# Side-chain swaps in a nanobody directed at a bacterial CRM domain

The starting design was a nanobody (VHH) that set all three of its complementarity-determining loops (CDRs) against a largely helical face of a bacterial CRM domain-containing protein. All structures and binding effects described here were predicted by computation, and none was measured.

Target sequence: MKNKLSNIKKKALRKKAYSLKPIVMIGQKGLTETVIAEIDSALNIHELIKIRIRGSDKDERIKQCSQIEQQLNADIVHQIGFITVLYRPAPS

Starting design: EVQLVESGGGLVQPGGSLRLSCAASGFTFSHYIMSWVRQAPGKGLEWIGRITGSGYIYYNPSLKSLVTISRDNSKNTLYLQMNSLRAEDTATYYCARIFLLSVTLDYWGQGTTVTVSS

Numbering runs sequentially along each chain rather than by an antibody scheme, and residues belong to the binder unless assigned to the target.

In CDR1, His31 lay against target Glu33 and Ala37, Tyr32 against target Glu33, and Ile33 against target Gln71. CDR2 gathered around target Asp40, which accepted hydrogen bonds from Thr52, Ser54 and the backbone of Gly53. Arg50 bonded to the backbone of target Gln70, while Tyr56 and Tyr58 rested on the target's loops. In CDR3, Leu100 covered target Thr32, Glu33 and Ile36, and the backbone of residues 100 to 102 bonded to target Gln67 and Gln71. Each candidate was made from the best design so far, called the template, and compared with it.

1. T52R/F99G ranked far worse than the starting design. Thr52 had hydrogen-bonded to target Asp40, whereas Phe99 in CDR3 had only grazed target Gln71. No reliable pose emerged for the candidate. Arginine can pair with aspartate, but it may have been too long for a site that held threonine, and glycine may also have loosened CDR3.

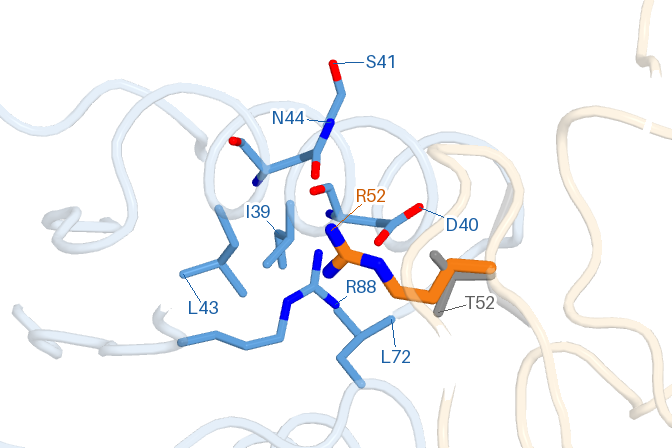
T52R is laid onto the template's pose near target Asp40, Asn44 and Arg88, with the old side chain gray, the new one orange and target residues blue. In every panel, a dashed line is a polar contact in that particular model; the text follows the consensus of the predictions, so the two can differ.

2. With T52R/S54K, the modelled interaction became far weaker. Both CDR2 hydroxyls that had bonded to target Asp40 gave way to long cations, and the binder could not be placed with confidence. Opposite charge was apparently no substitute for short, well-aligned hydrogen bonds.

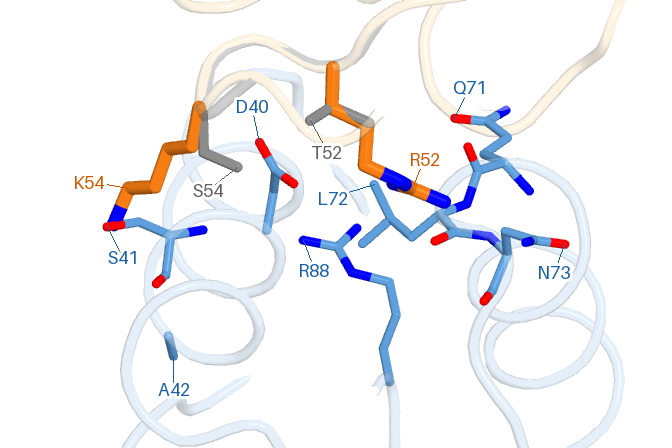
T52R and S54K are overlaid on the template's pose beside target Asp40, Ser41 and Arg88.

3. Y32F/R50Y was a far poorer predicted binder. The first swap removed only a hydroxyl from the ring lying on target Glu33, while the second removed the guanidinium that had bonded to the backbone of target Gln70. The latter was the larger chemical change, but with paired swaps and an uncertain pose, the cause remained open.

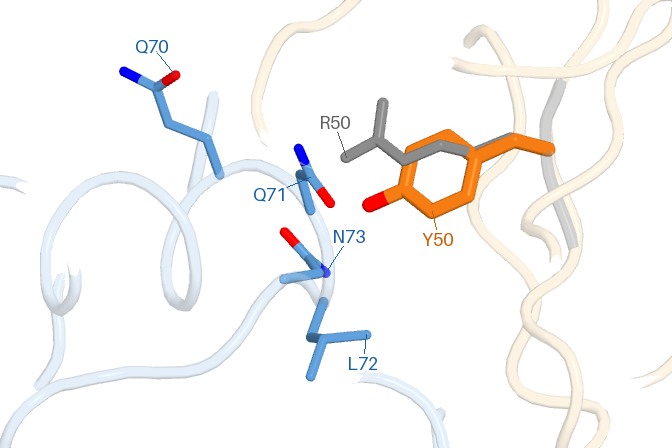
R50Y is laid onto the template's pose near target Gln70, Gln71 and Asn73.

4. T52Y/Y56Q was far less likely to bind, by the model. It put a bulky ring where Thr52 had met target Asp40 and removed the ring that had rested on target Asn73, Arg88 and Pro91. Crowding at one site or lost packing at the other could explain why no dependable pose was found.

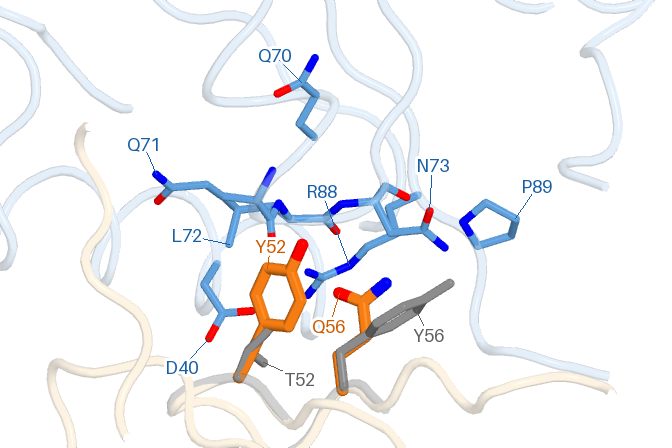
T52Y and Y56Q appear on the template's pose with target Asp40, Asn73 and Arg88.

5. The Y32N/T52K candidate ranked far worse. Asparagine replaced the aromatic ring beside target Glu33, lysine replaced the hydroxyl bonded to target Asp40, and the binding geometry was left unresolved. Every large residue tried at position 52 had now accompanied a steep decline, suggesting limited room, although none had been tested alone.

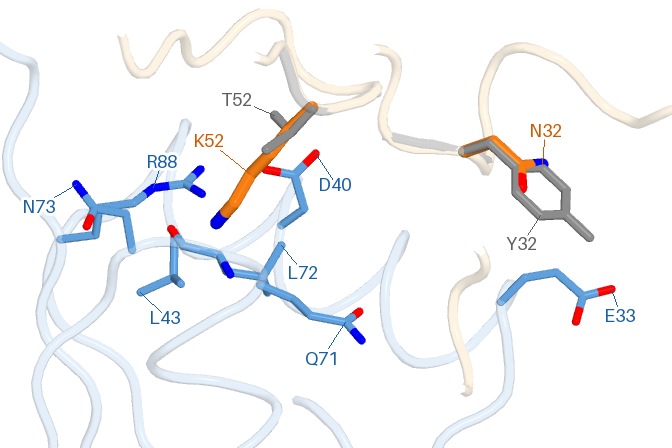
Y32N and T52K are superposed on the template's pose near target Glu33 and Asp40.

6. I33H/S54G greatly weakened the modelled interaction. Ile33 had offered target Gln71 a nonpolar surface, and Ser54 had bonded to target Asp40 through both backbone and side chain. The candidate had no convincing pose, perhaps because histidine fitted poorly, or because glycine removed a hydroxyl and made CDR2 more flexible.

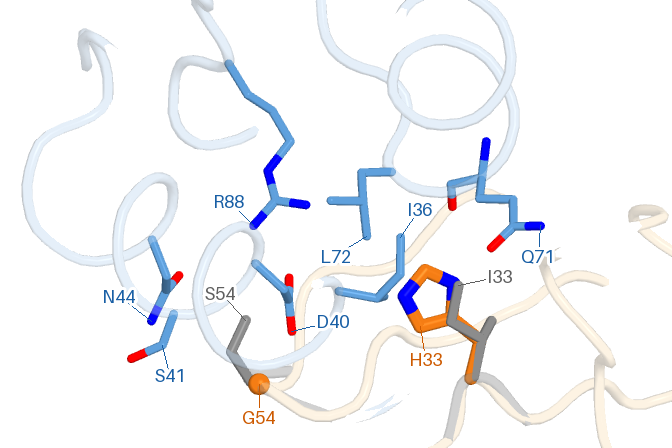
I33H and S54G are laid onto the template's pose among target Asp40, Asn44 and Gln71.

7. Y32G/Y58I ranked better and became the template. Gly32 gave up the tyrosine's packing on target Glu33 and made no lasting contact, while Ile58 in CDR2 still lay against target Asn73. Neither ring therefore seemed necessary, but these contacts did not explain the gain or show which swap produced it.

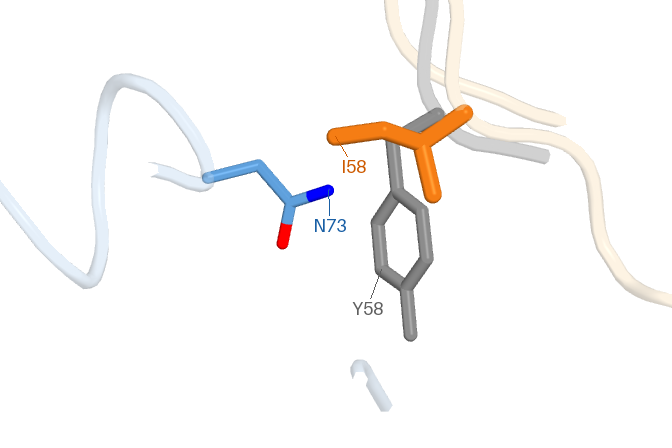
Y58I is shown beside target Asn73.

8. S54D/S102K gave a far poorer predicted binder than the new template. Ser102 in CDR3 had by now only brushed target Gln71, but Ser54 had remained bonded to target Asp40. No pose could be trusted, and repulsion between the new aspartate and the target's carboxylate was a plausible cause, though the lysine may have contributed.

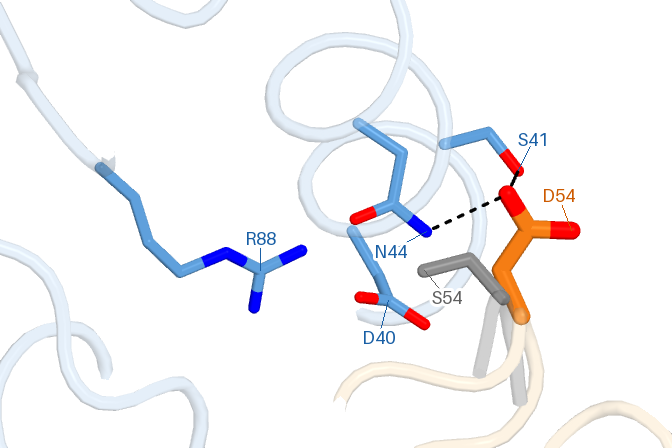
S54D is shown with target Asp40, Ser41, Asn44 and Arg88.

9. L100V left the ranking essentially unchanged and was not carried forward. Like leucine, valine lay against target Thr32 and Glu33 and kept the backbone hydrogen bond to target Gln71. This CDR3 position appeared to tolerate a shorter branched, nonpolar side chain.

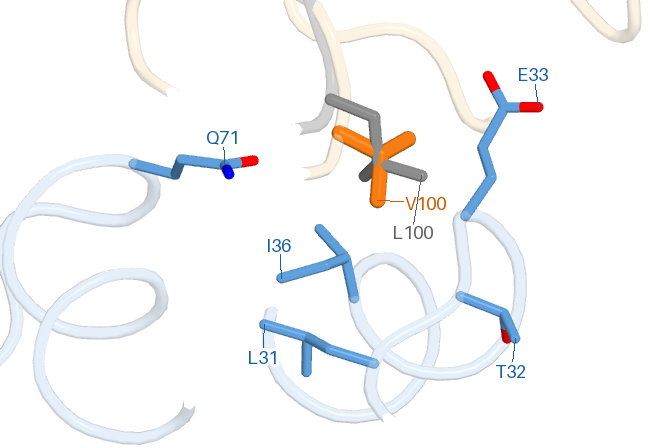
L100V is shown among target Thr32, Glu33, Ile36 and Gln71.

10. By the model, G53H/Y56F was far less likely to bind. The Gly53 backbone had bonded to target Asp40, and Tyr56 had rested on target Arg88 and Pro91. The candidate's placement was uncertain. Because phenylalanine preserved the ring, the likelier difficulty was the histidine side chain added where CDR2 closely approached the target.

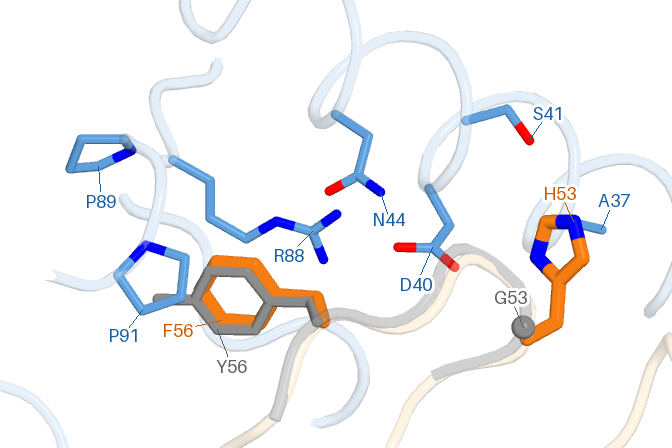
G53H and Y56F are shown near target Asp40, Arg88 and Pro91.

11. S54R alone ranked far worse. Serine had bonded to target Asp40 and fitted against target Asn44, whereas arginine yielded no well-defined complex. This single swap showed that position 54 mattered in its own right, probably because a small hydroxyl suited the space beside the carboxylate.

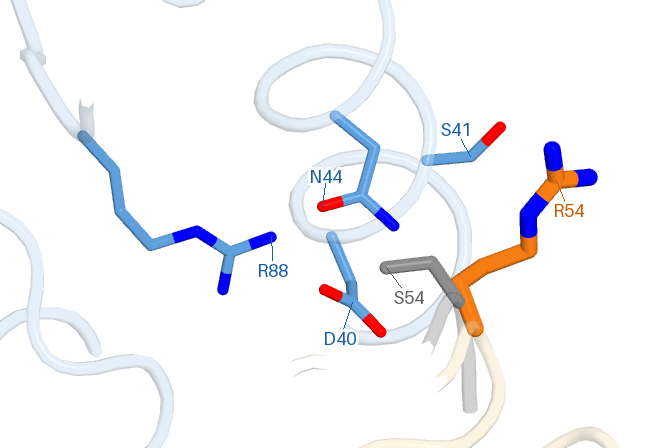
S54R is shown beside target Asp40, Asn44 and Arg88.

12. I58L/S102N made little difference to the modelled interaction, and the template was retained. Leu58 only skimmed target Asn73, where isoleucine had packed, and Asn102 lost the serine's faint contact with target Gln71. Both contacts thus seemed to contribute little.

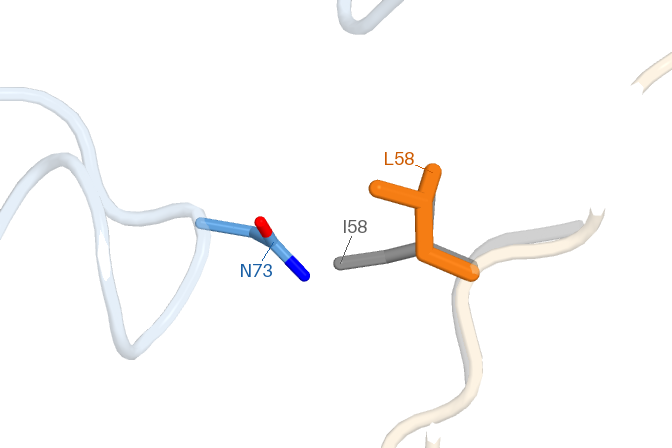
I58L is shown next to target Asn73.

13. H31N/I33Y was a much poorer predicted binder. In CDR1, His31 had lain against target Ala37 and Ile33 against target Gln71, and their replacement left no credible pose. Tyrosine may have been too large for the isoleucine's place, although its effect could not be separated from the loss of the histidine ring.

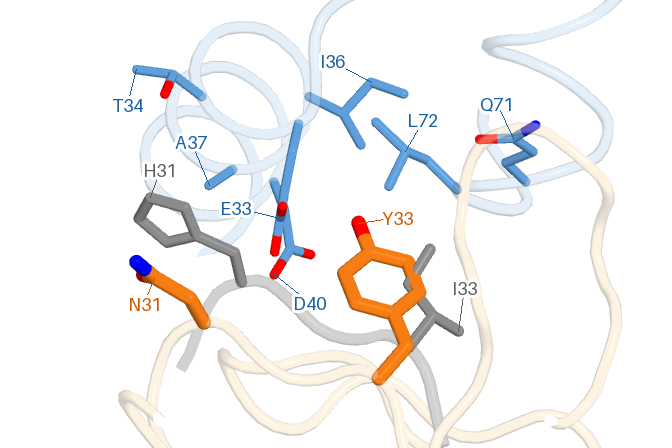
H31N and I33Y are shown with target Glu33, Ala37 and Gln71.

14. G32Q/L101V ranked worse. Gly32 had made no persistent contact, and Leu101 in CDR3 had only lightly met target Gln67 and Gln71, yet the candidate could not be placed reliably. These sparse contacts did not account for the decline, which may have reflected a change in loop shape.

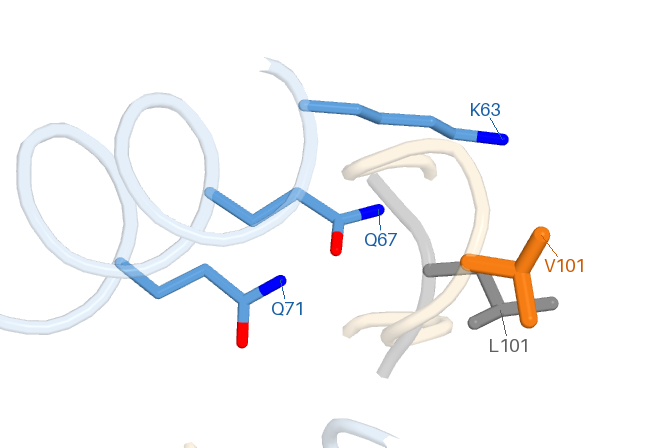
L101V is shown near target Lys63, Gln67 and Gln71.

15. I98E strengthened the modelled interaction and was carried forward. Ile98 in CDR3 had not engaged the target steadily, whereas glutamate hydrogen-bonded to target Gln71, whose amide is a natural donor to a carboxylate. Elsewhere, Arg50 exchanged its bond to the backbone of target Gln70 for bonds to the backbone of target Gln71 and to target Asn73. Leu101 gained packing on target Leu31, and Leu100 lost its backbone bond to target Gln71. The benefit probably combined the new bond with this resettling.

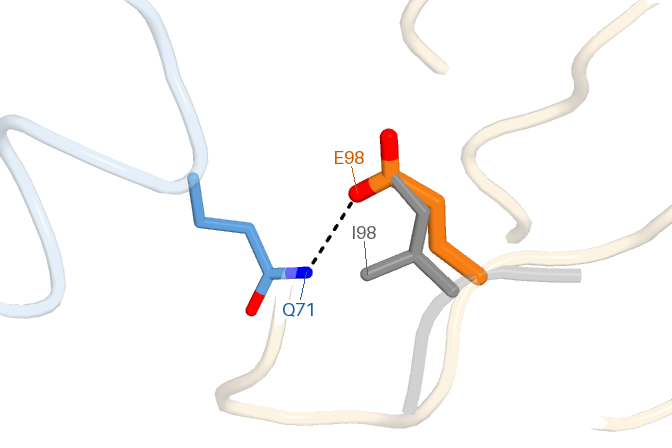
I98E is shown beside target Gln71.

16. H31I/T52K ranked far below the updated template. His31 had covered target Glu33 and Ala37, and Thr52 had still bonded to target Asp40. The lack of a secure pose again fitted a need for a small residue at position 52, though isoleucine may also have been a poor neighbour for the target's glutamate.

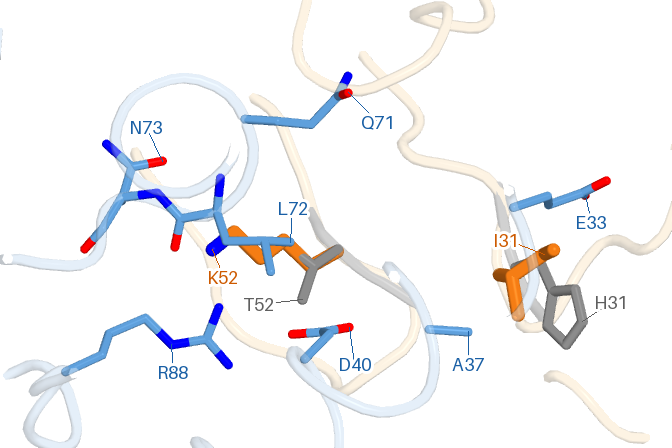
H31I and T52K are laid onto the template's pose near target Glu33, Ala37 and Asp40.

17. F99K/V103L was a far better predicted binder and became the template. In CDR3, Leu103 packed against target Gln70, which valine had scarcely reached. Lys99 only grazed target Gln71, to which the Phe99 backbone had bonded in the preceding template. Further away, His31 gained a hydrogen bond to target Glu33, Ser54 gained one to target Arg88, and Leu100 settled on target Ile36. Leucine's longer reach may have improved the seating, and lysine may have suited a position largely off the interface, but neither swap was tested alone.

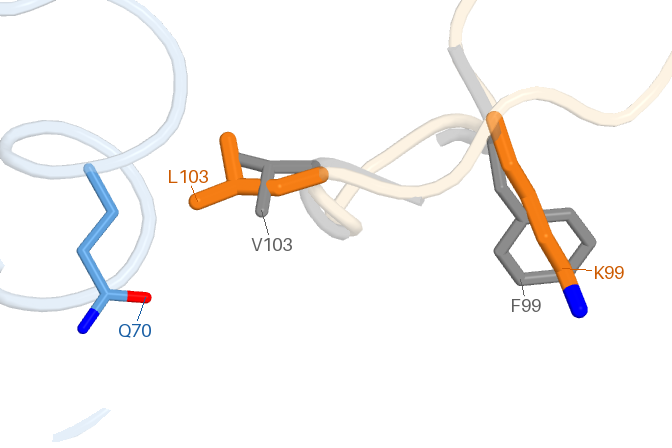
F99K and V103L are shown with target Gln70.

18. With Y56L, the modelled interaction grew weaker. Leucine kept the packing on target Arg88 and Pro91 but lost that on target Asn73, and Thr52 no longer packed against target Asp40. The broad tyrosine ring probably spanned the target's loops better and helped to position the rest of CDR2.

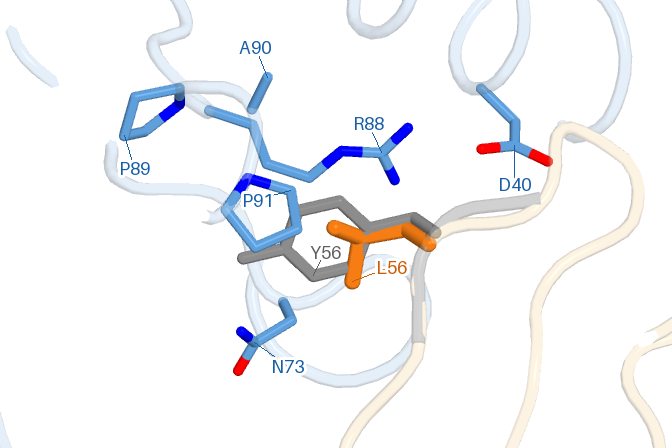
Y56L is shown among target Asp40, Asn73, Arg88 and Pro91.

19. S54R, repeated on the current template, ranked worse. Arg54 kept the backbone bond to target Asp40 and added bonds to target Ser41 and Asn44, while Tyr56 gained one to the backbone of target Pro89. However, the serine's side-chain bonds to target Asp40 and Arg88 disappeared, as did the packing of Leu100 and Leu101 on target Ile36. The improved template seemed to absorb the swap better than the earlier one had, but the new bonds apparently did not repay the losses.

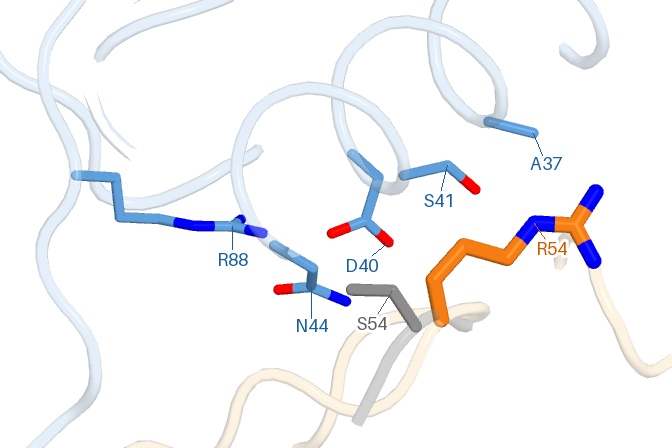
S54R is shown with target Asp40, Ser41, Asn44 and Arg88.

The best design overall was candidate 17, which carried Y32G/Y58I/I98E/F99K/V103L. It ranked far better than the starting design, and its interface was predicted with confidence.

Final design: EVQLVESGGGLVQPGGSLRLSCAASGFTFSHGIMSWVRQAPGKGLEWIGRITGSGYIIYNPSLKSLVTISRDNSKNTLYLQMNSLRAEDTATYYCAREKLLSLTLDYWGQGTTVTVSS

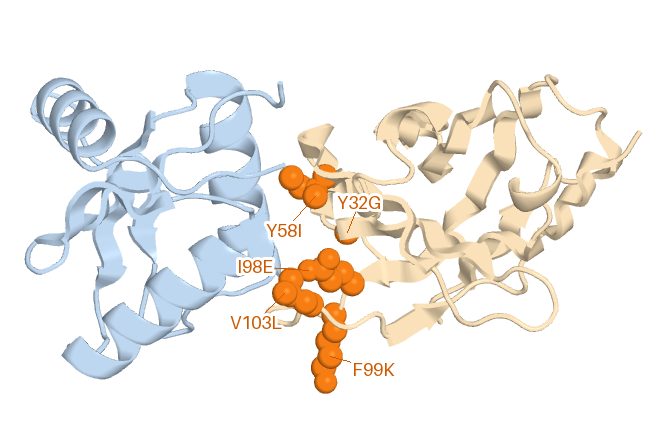
The whole final complex is shown with the target pale blue, the binder pale orange and the side chains that differ from the start as orange spheres.

Taken together, the predictions favoured a binder organised around two helical residues of the target, Asp40 and Gln71. At target Asp40 they favoured a compact Thr52, Gly53 and Ser54 segment, offering hydroxyl and backbone hydrogen bonds, with the aromatic Tyr56 on the adjoining target loops. At target Gln71 they favoured a hydrogen-bond acceptor, Glu98, accompanied by Arg50 as a donor and Ile33 as a nonpolar surface. Around these sites, His31 met target Glu33, and leucines at positions 100, 101 and 103 supplied aliphatic packing on target Leu31, Ile36, Gln67 and Gln70. Valine served about equally well at position 100, positions 58 and 102 tolerated modest changes, and positions 32, 58 and 99 needed no aromatic ring.

The predictions most consistently disfavoured bulky or charged residues at positions 52 to 54, even cations that might seem to complement target Asp40, although only position 54 was tested singly. They also disfavoured trading the ring at position 56 for leucine and, on the weaker evidence of paired swaps, disturbing His31, Ile33 or Arg50.